A single helical leucine, ringed by the binder's hydrophobic side chains, is the landmark of this site on phosphoribosylformylglycinamidine cyclo-ligase, a purine biosynthesis enzyme, here from Gammaproteobacteria. The binder is a 74-residue miniprotein with two helices. Every structure is modeled, and every verdict on binding is a prediction drawn from the modeled interface, not a measurement.

Target: MKKNKNRLTYKKSGVDIAKASSLISVLKDKRKRSGVLSGIGGFASLFAIDNKKYKNPVIVCGTDGVGTKLKLATLLNQHNSIGQDLLAMCVNDVITTGADPILFLDYLATGSINLKIHKTVLKGIKSACDKHNFILIGGETAEMPGMYSKNDYDLAGFCVGLVDKKNILIKKM

Starting binder: DEDDEEELERIRERALEVKKERSKIYRDFNEYRPNSGNVSREVLQEFLDKFERFTREEEELIEELAEVRERRQQ

That leucine is target L72. Below, substituted residues belong to the binder and their partners to the target, unless stated otherwise. Each step is compared with the parent, the best design so far.

We begin with E5L, E9Y, L48F and R69K. On the first helix, E5 has no steady partner and E9 rests on K172; on the second, L48 touches L72, L76 and Q78, while R69 binds D100 and the G98 backbone. The set is favored by the calculation and becomes the parent. F48 additionally reaches target K69 and A73, Y9 adds L169 and a hydrogen bond to the I170 backbone, L5 grazes L169, and binder K69 keeps the arginine's polar links. The aromatics probably bury more surface, though neither is tested alone.

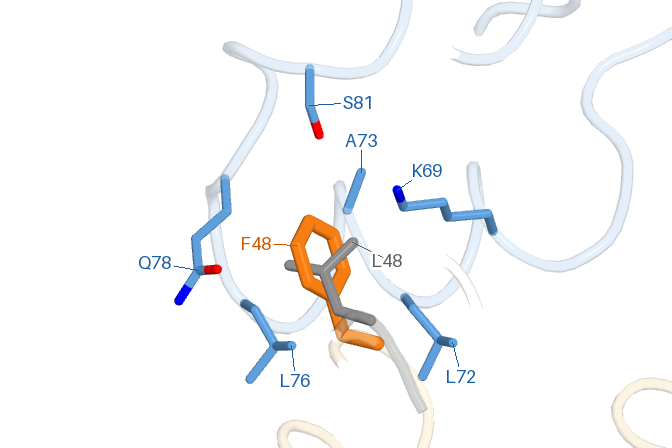
L48F beside target K69, L72, A73, L76 and Q78, with the old side chain gray, the new one orange and target residues blue. Here and below, any dashes link polar atoms that lie close in one sampled model; the discussion ignores those that don't recur across predictions.

Next come R12E, R41K, E52D and I62G. R12 and R41 hydrogen-bond to the backbones of T96 and L76, E52 bridges target K69 and S81, and I62 sits against V91, H132 and F134. This design underperforms badly in silico. E12 finds K171, but both backbone bonds go, D52 loses S81, and glycine vacates the hydrophobic patch. Any of these losses could contribute.

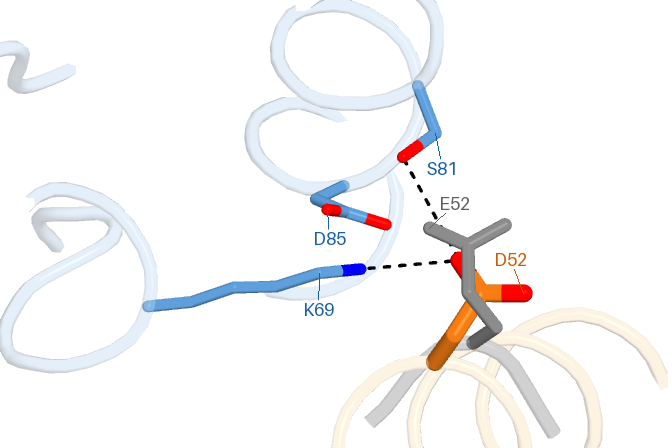
E52D with target K69, S81 and D85.

F48Y and E58Q alter the ring beside L72 and a glutamate lying across A88, M89 and N92. The pair is predicted to be neutral, so the parent stays. Y48 adds hydrogen bonds to S81 and the Q78 backbone, perhaps only repaying the cost of desolvating its hydroxyl. Q58 keeps the glutamate's contacts, suggesting that the charge is dispensable.

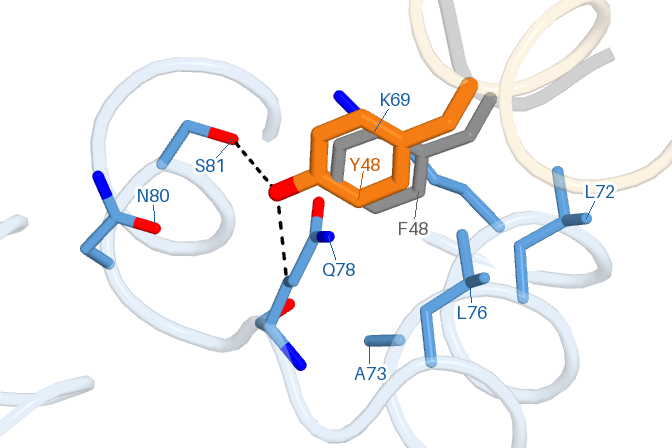
F48Y among target K69, L72, L76, Q78 and S81.

The following step combines Y26M, L44V, E58Y and E63Q. Y26 leans on T68, L44 covers L72, L75 and L76, E58 has a backbone-mediated hydrogen bond with N92, and E63 pairs with K131. The variant comes out behind in the prediction. The N92 bond and K131 salt bridge disappear, and although M26 and V44 keep their partners, binder F47 leaves L72. Looser packing may share the blame.

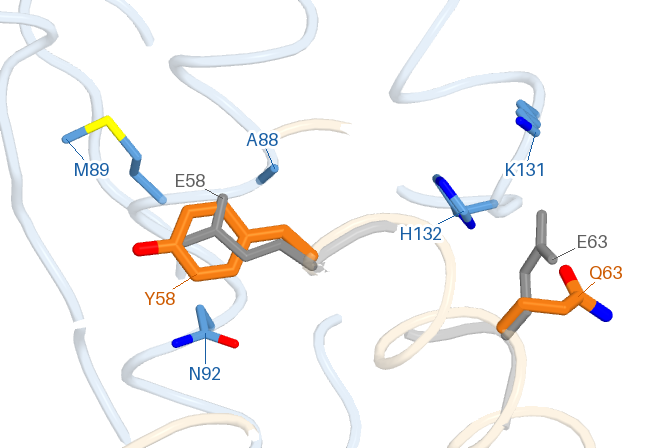
E58Y and E63Q near target A88, M89, N92, K131 and H132.

T55L and I62Q replace a threonine hydrogen-bonded to D85 and the isoleucine on the V91 patch. The calculation disfavors them. L55 touches Q84 and D85 but cannot hydrogen-bond, while Q62 bonds to H132 and gives up F134. Each side chain seems mismatched in polarity to its surroundings.

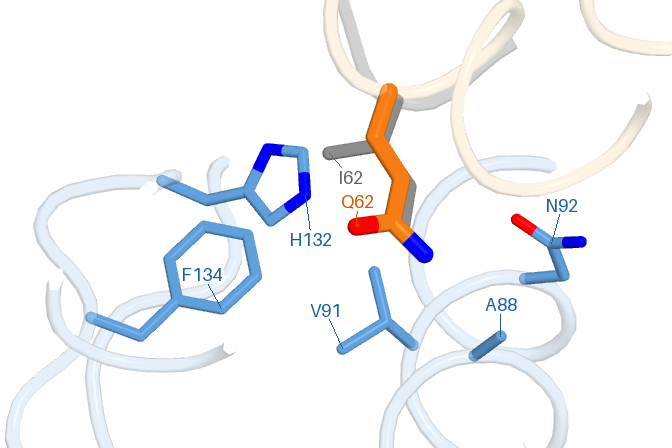
I62Q facing target V91, H132 and F134.

With E63Y and R72K, the residues in question are the partner of K131 and an arginine that only brushes N167. Predicted binding is essentially unchanged. K72 has no steady contact, Y63 lies against K131 and H132, and binder E59 takes over the salt bridge, which may explain the tolerance.

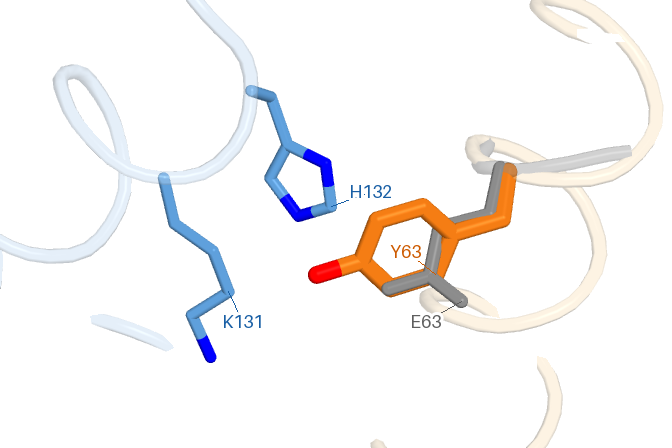
E63Y beside target K131 and H132.

R12Y and L44I take on the arginine spanning T96 and L169 and the leucine over L72, L75 and L76. In silico, the result underperforms by a wide margin. Y12 retains T96 but loses L169 and the backbone bond. I44 keeps its partners, yet binder F47 again leaves L72, as it did with valine, so β-branching here may disturb the neighboring packing.

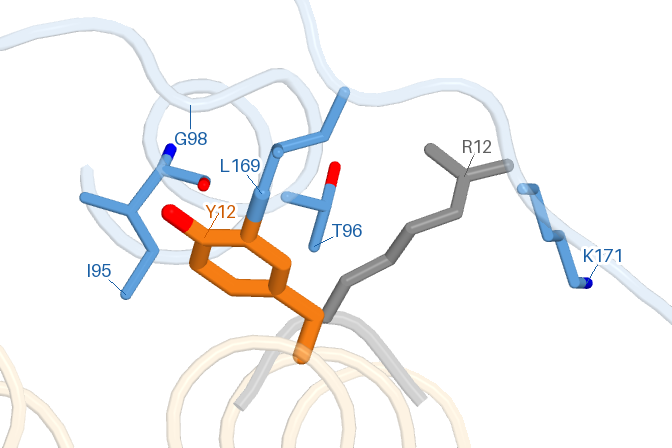
R12Y near target T96, L169 and K171.

Then come Y9N, R22Q, E52D and K69H. Y9 holds the L169–K172 loop, R22 rests on M89, E52 reaches S81, and binder K69 pairs with D100. The combination is strongly disfavored by the calculation. N9 and Q22 make only glancing contact, D52 again misses S81, and H69 keeps the G98 bond without the salt bridge. Shorter side chains probably fall short at several places at once.

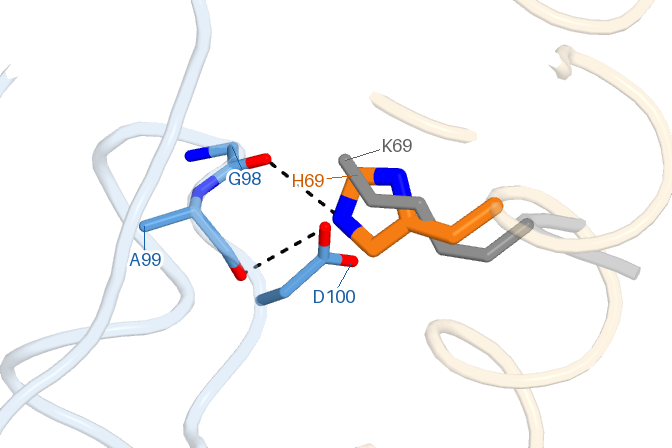
K69H with target G98, A99 and D100.

E58D shortens the glutamate over A88, M89 and N92, and R72Y replaces the arginine skimming N167. Together they are predicted to be deleterious. D58 hydrogen-bonds to N92 but no longer reaches M89, and Y72 has no steady partner. Since lysine also lost N167 without apparent cost, the shorter reach at 58 is the likelier cause.

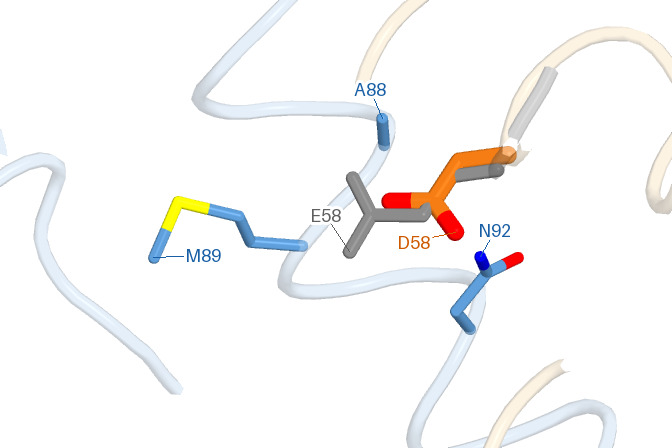
E58D against target A88, M89 and N92.

L16P and E59I change a leucine on T96 and a glutamate loosely placed near Q84, A88, K131 and H132. They come out level with the parent in the prediction. P16 still touches T96, and I59 settles on Q84 and A88. Proline usually strains a helix, so better packing at 59 could be masking a cost.

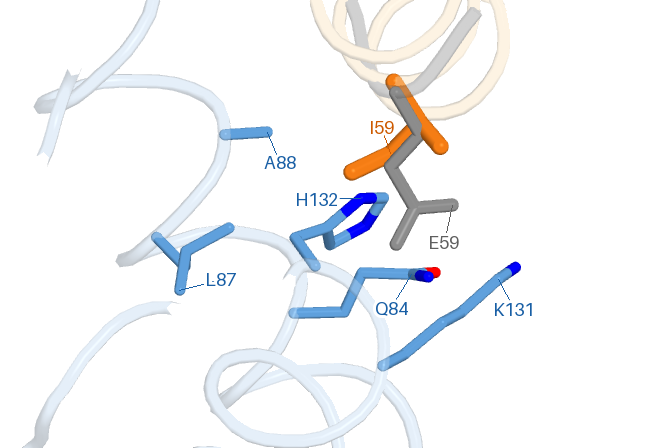
E59I near target Q84, A88, K131 and H132.

The next set is L16A, P34R, E63N and K69L. L16 contacts T96, P34 in the connecting loop grazes K71, E63 pairs with K131, and binder K69 engages G98 and D100. The prediction puts this design far behind. A16 and R34 have no steady partners, N63 bonds to H132, and L69 touches D100 with neither polar link. A leucine beside that carboxylate is a plausible liability, though not an isolated one.

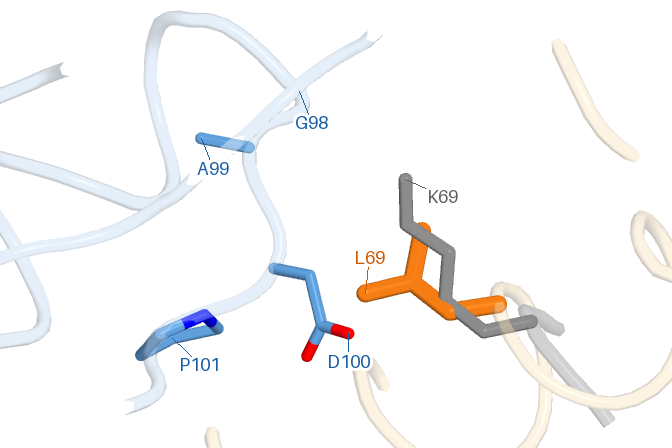
K69L beside target G98 and D100.

L65H and A66Q sit late in the second helix, where L65 touches I95 and A66 has no steady partner. This pair outperforms the parent in silico and is carried forward. H65 keeps I95, adds G98 and hydrogen-bonds to the A99 backbone; Q66 bonds to the H132 backbone and lies against F134. Binder Q73 also finds K53. The gain likely comes from satisfying exposed backbone groups while preserving packing.

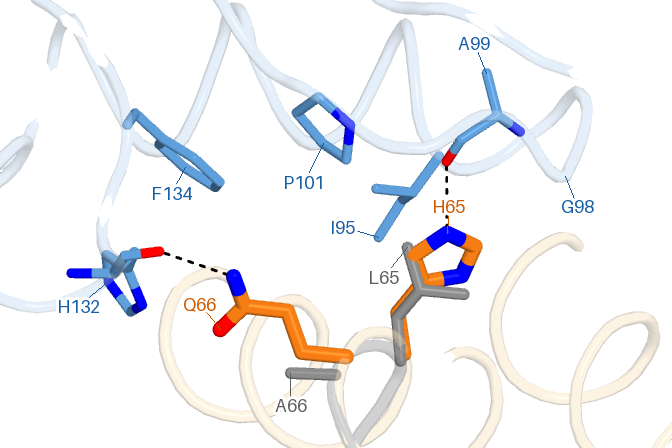
L65H and A66Q with target I95, G98, A99, H132 and F134.

On this parent, E6M and E46A remove a salt bridge to K172 and a glutamate with no steady partner. The predicted effect is neutral. M6 meets M173, A46 stays out of contact, and binder Y9 shifts its backbone bond from I170 to K171. This edge seems to accept either kind of contact.

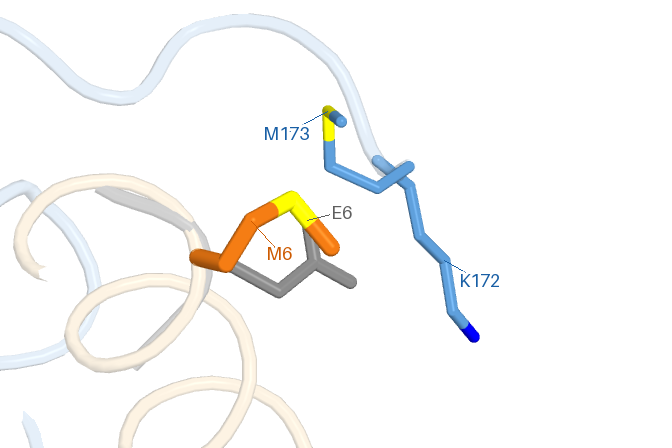
E6M near target K172 and M173.

R12Y returns alongside I62F. R12 now bonds to the L169 backbone, and I62 still covers V91, H132 and F134. The design is disfavored by the calculation. F62 adds A88 and I95, and Y12 touches T96, L169 and K171, but the backbone bond is lost, as are binder L16's contact with T96 and E63's salt bridge. Extra bulk apparently does not make up for these.

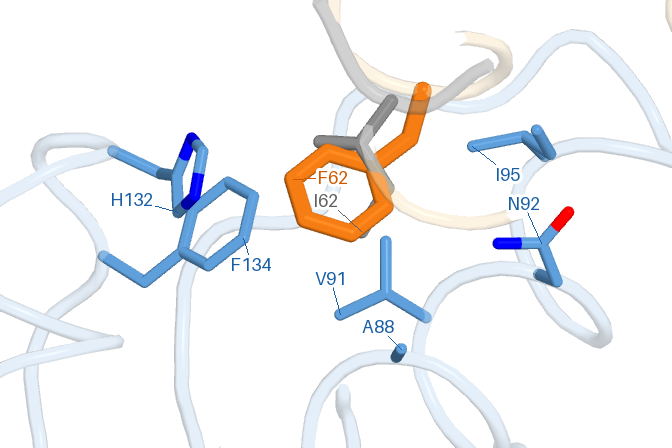
I62F among target A88, V91, I95, H132 and F134.

F51M, E52F, E58Y and E63Q span the middle of the second helix. F51 covers target T68, K69 and L72, E52 bridges target K69 and S81, E58 lies on M89 and its neighbors, and E63 pairs with K131. This variant underperforms in silico. M51 loses T68, F52 trades its polar links for packing on S81, I82 and D85, and Q63 drops the salt bridge. Y58 keeps its contacts, so the other losses offer the readier explanation.

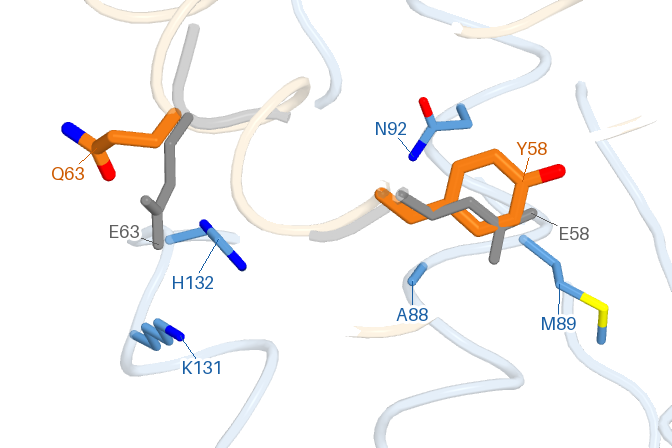
E58Y and E63Q beside target A88, M89, N92, K131 and H132.

Y9W, Q45K, E58L and I62K replace the tyrosine bonded to I170, a glutamine bonded to Q78, the glutamate over M89 and the isoleucine on V91. They are predicted to be severely deleterious. Both hydrogen bonds vanish, L58 loses M89, and binder Q66 lets go of H132 and F134. K62 keeps its partners, but probably pays for placing a charge on a largely hydrophobic patch.

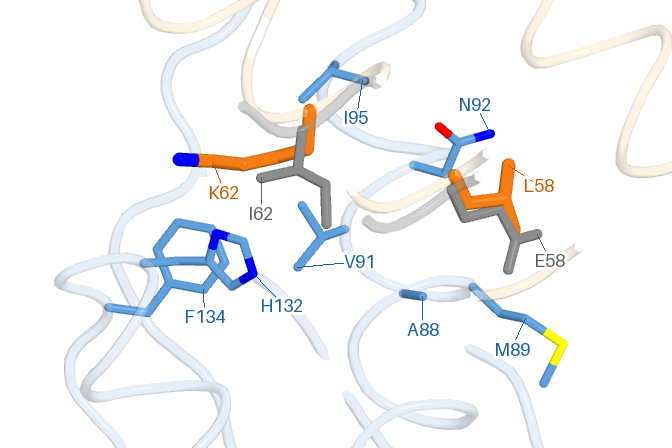
I62K and E58L with target A88, N92, V91, H132 and F134.

The best design carries E5L, E9Y, L48F, L65H, A66Q and R69K. It comes out far ahead of the start in the prediction, with a confidently modeled interface.

Final binder: DEDDLEELYRIRERALEVKKERSKIYRDFNEYRPNSGNVSREVLQEFFDKFERFTREEEELIEEHQEVKERRQQ

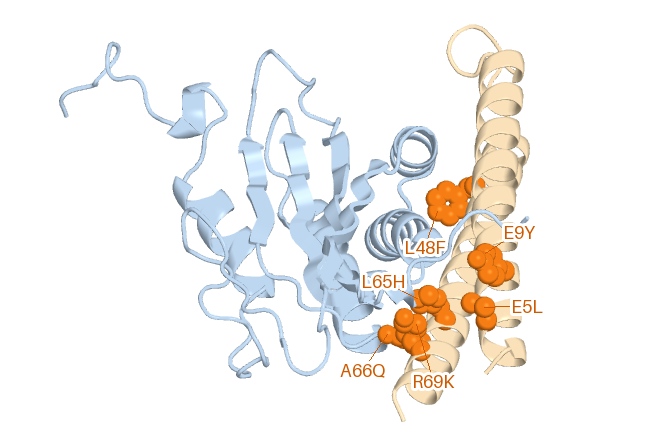
The final complex, with the target pale blue, the binder pale orange and the side chains that differ from the start as orange spheres.

The predictions favor hydrophobic cover around target L72 and L76, supplied by binder L44, an aromatic at 48 and F51, with isoleucine at 62 on the V91–F134 patch. Around these they favor side chains that reach the target's backbone: binder Y9, R12, R41, H65 and Q66. Binder E52 suits target K69 and S81, T55 suits D85, glutamate or glutamine at 58 spans A88 to N92, and lysine at 69 complements D100. Binder positions 6, 46, 59, 63 and 72 look more forgiving.

Designs fare worse in the calculation when they shorten 52 or 58, put β-branched residues at 44, replace R12 or I62, or remove the positive charge at 69. Because these substitutions always came with others, each warning remains an inference.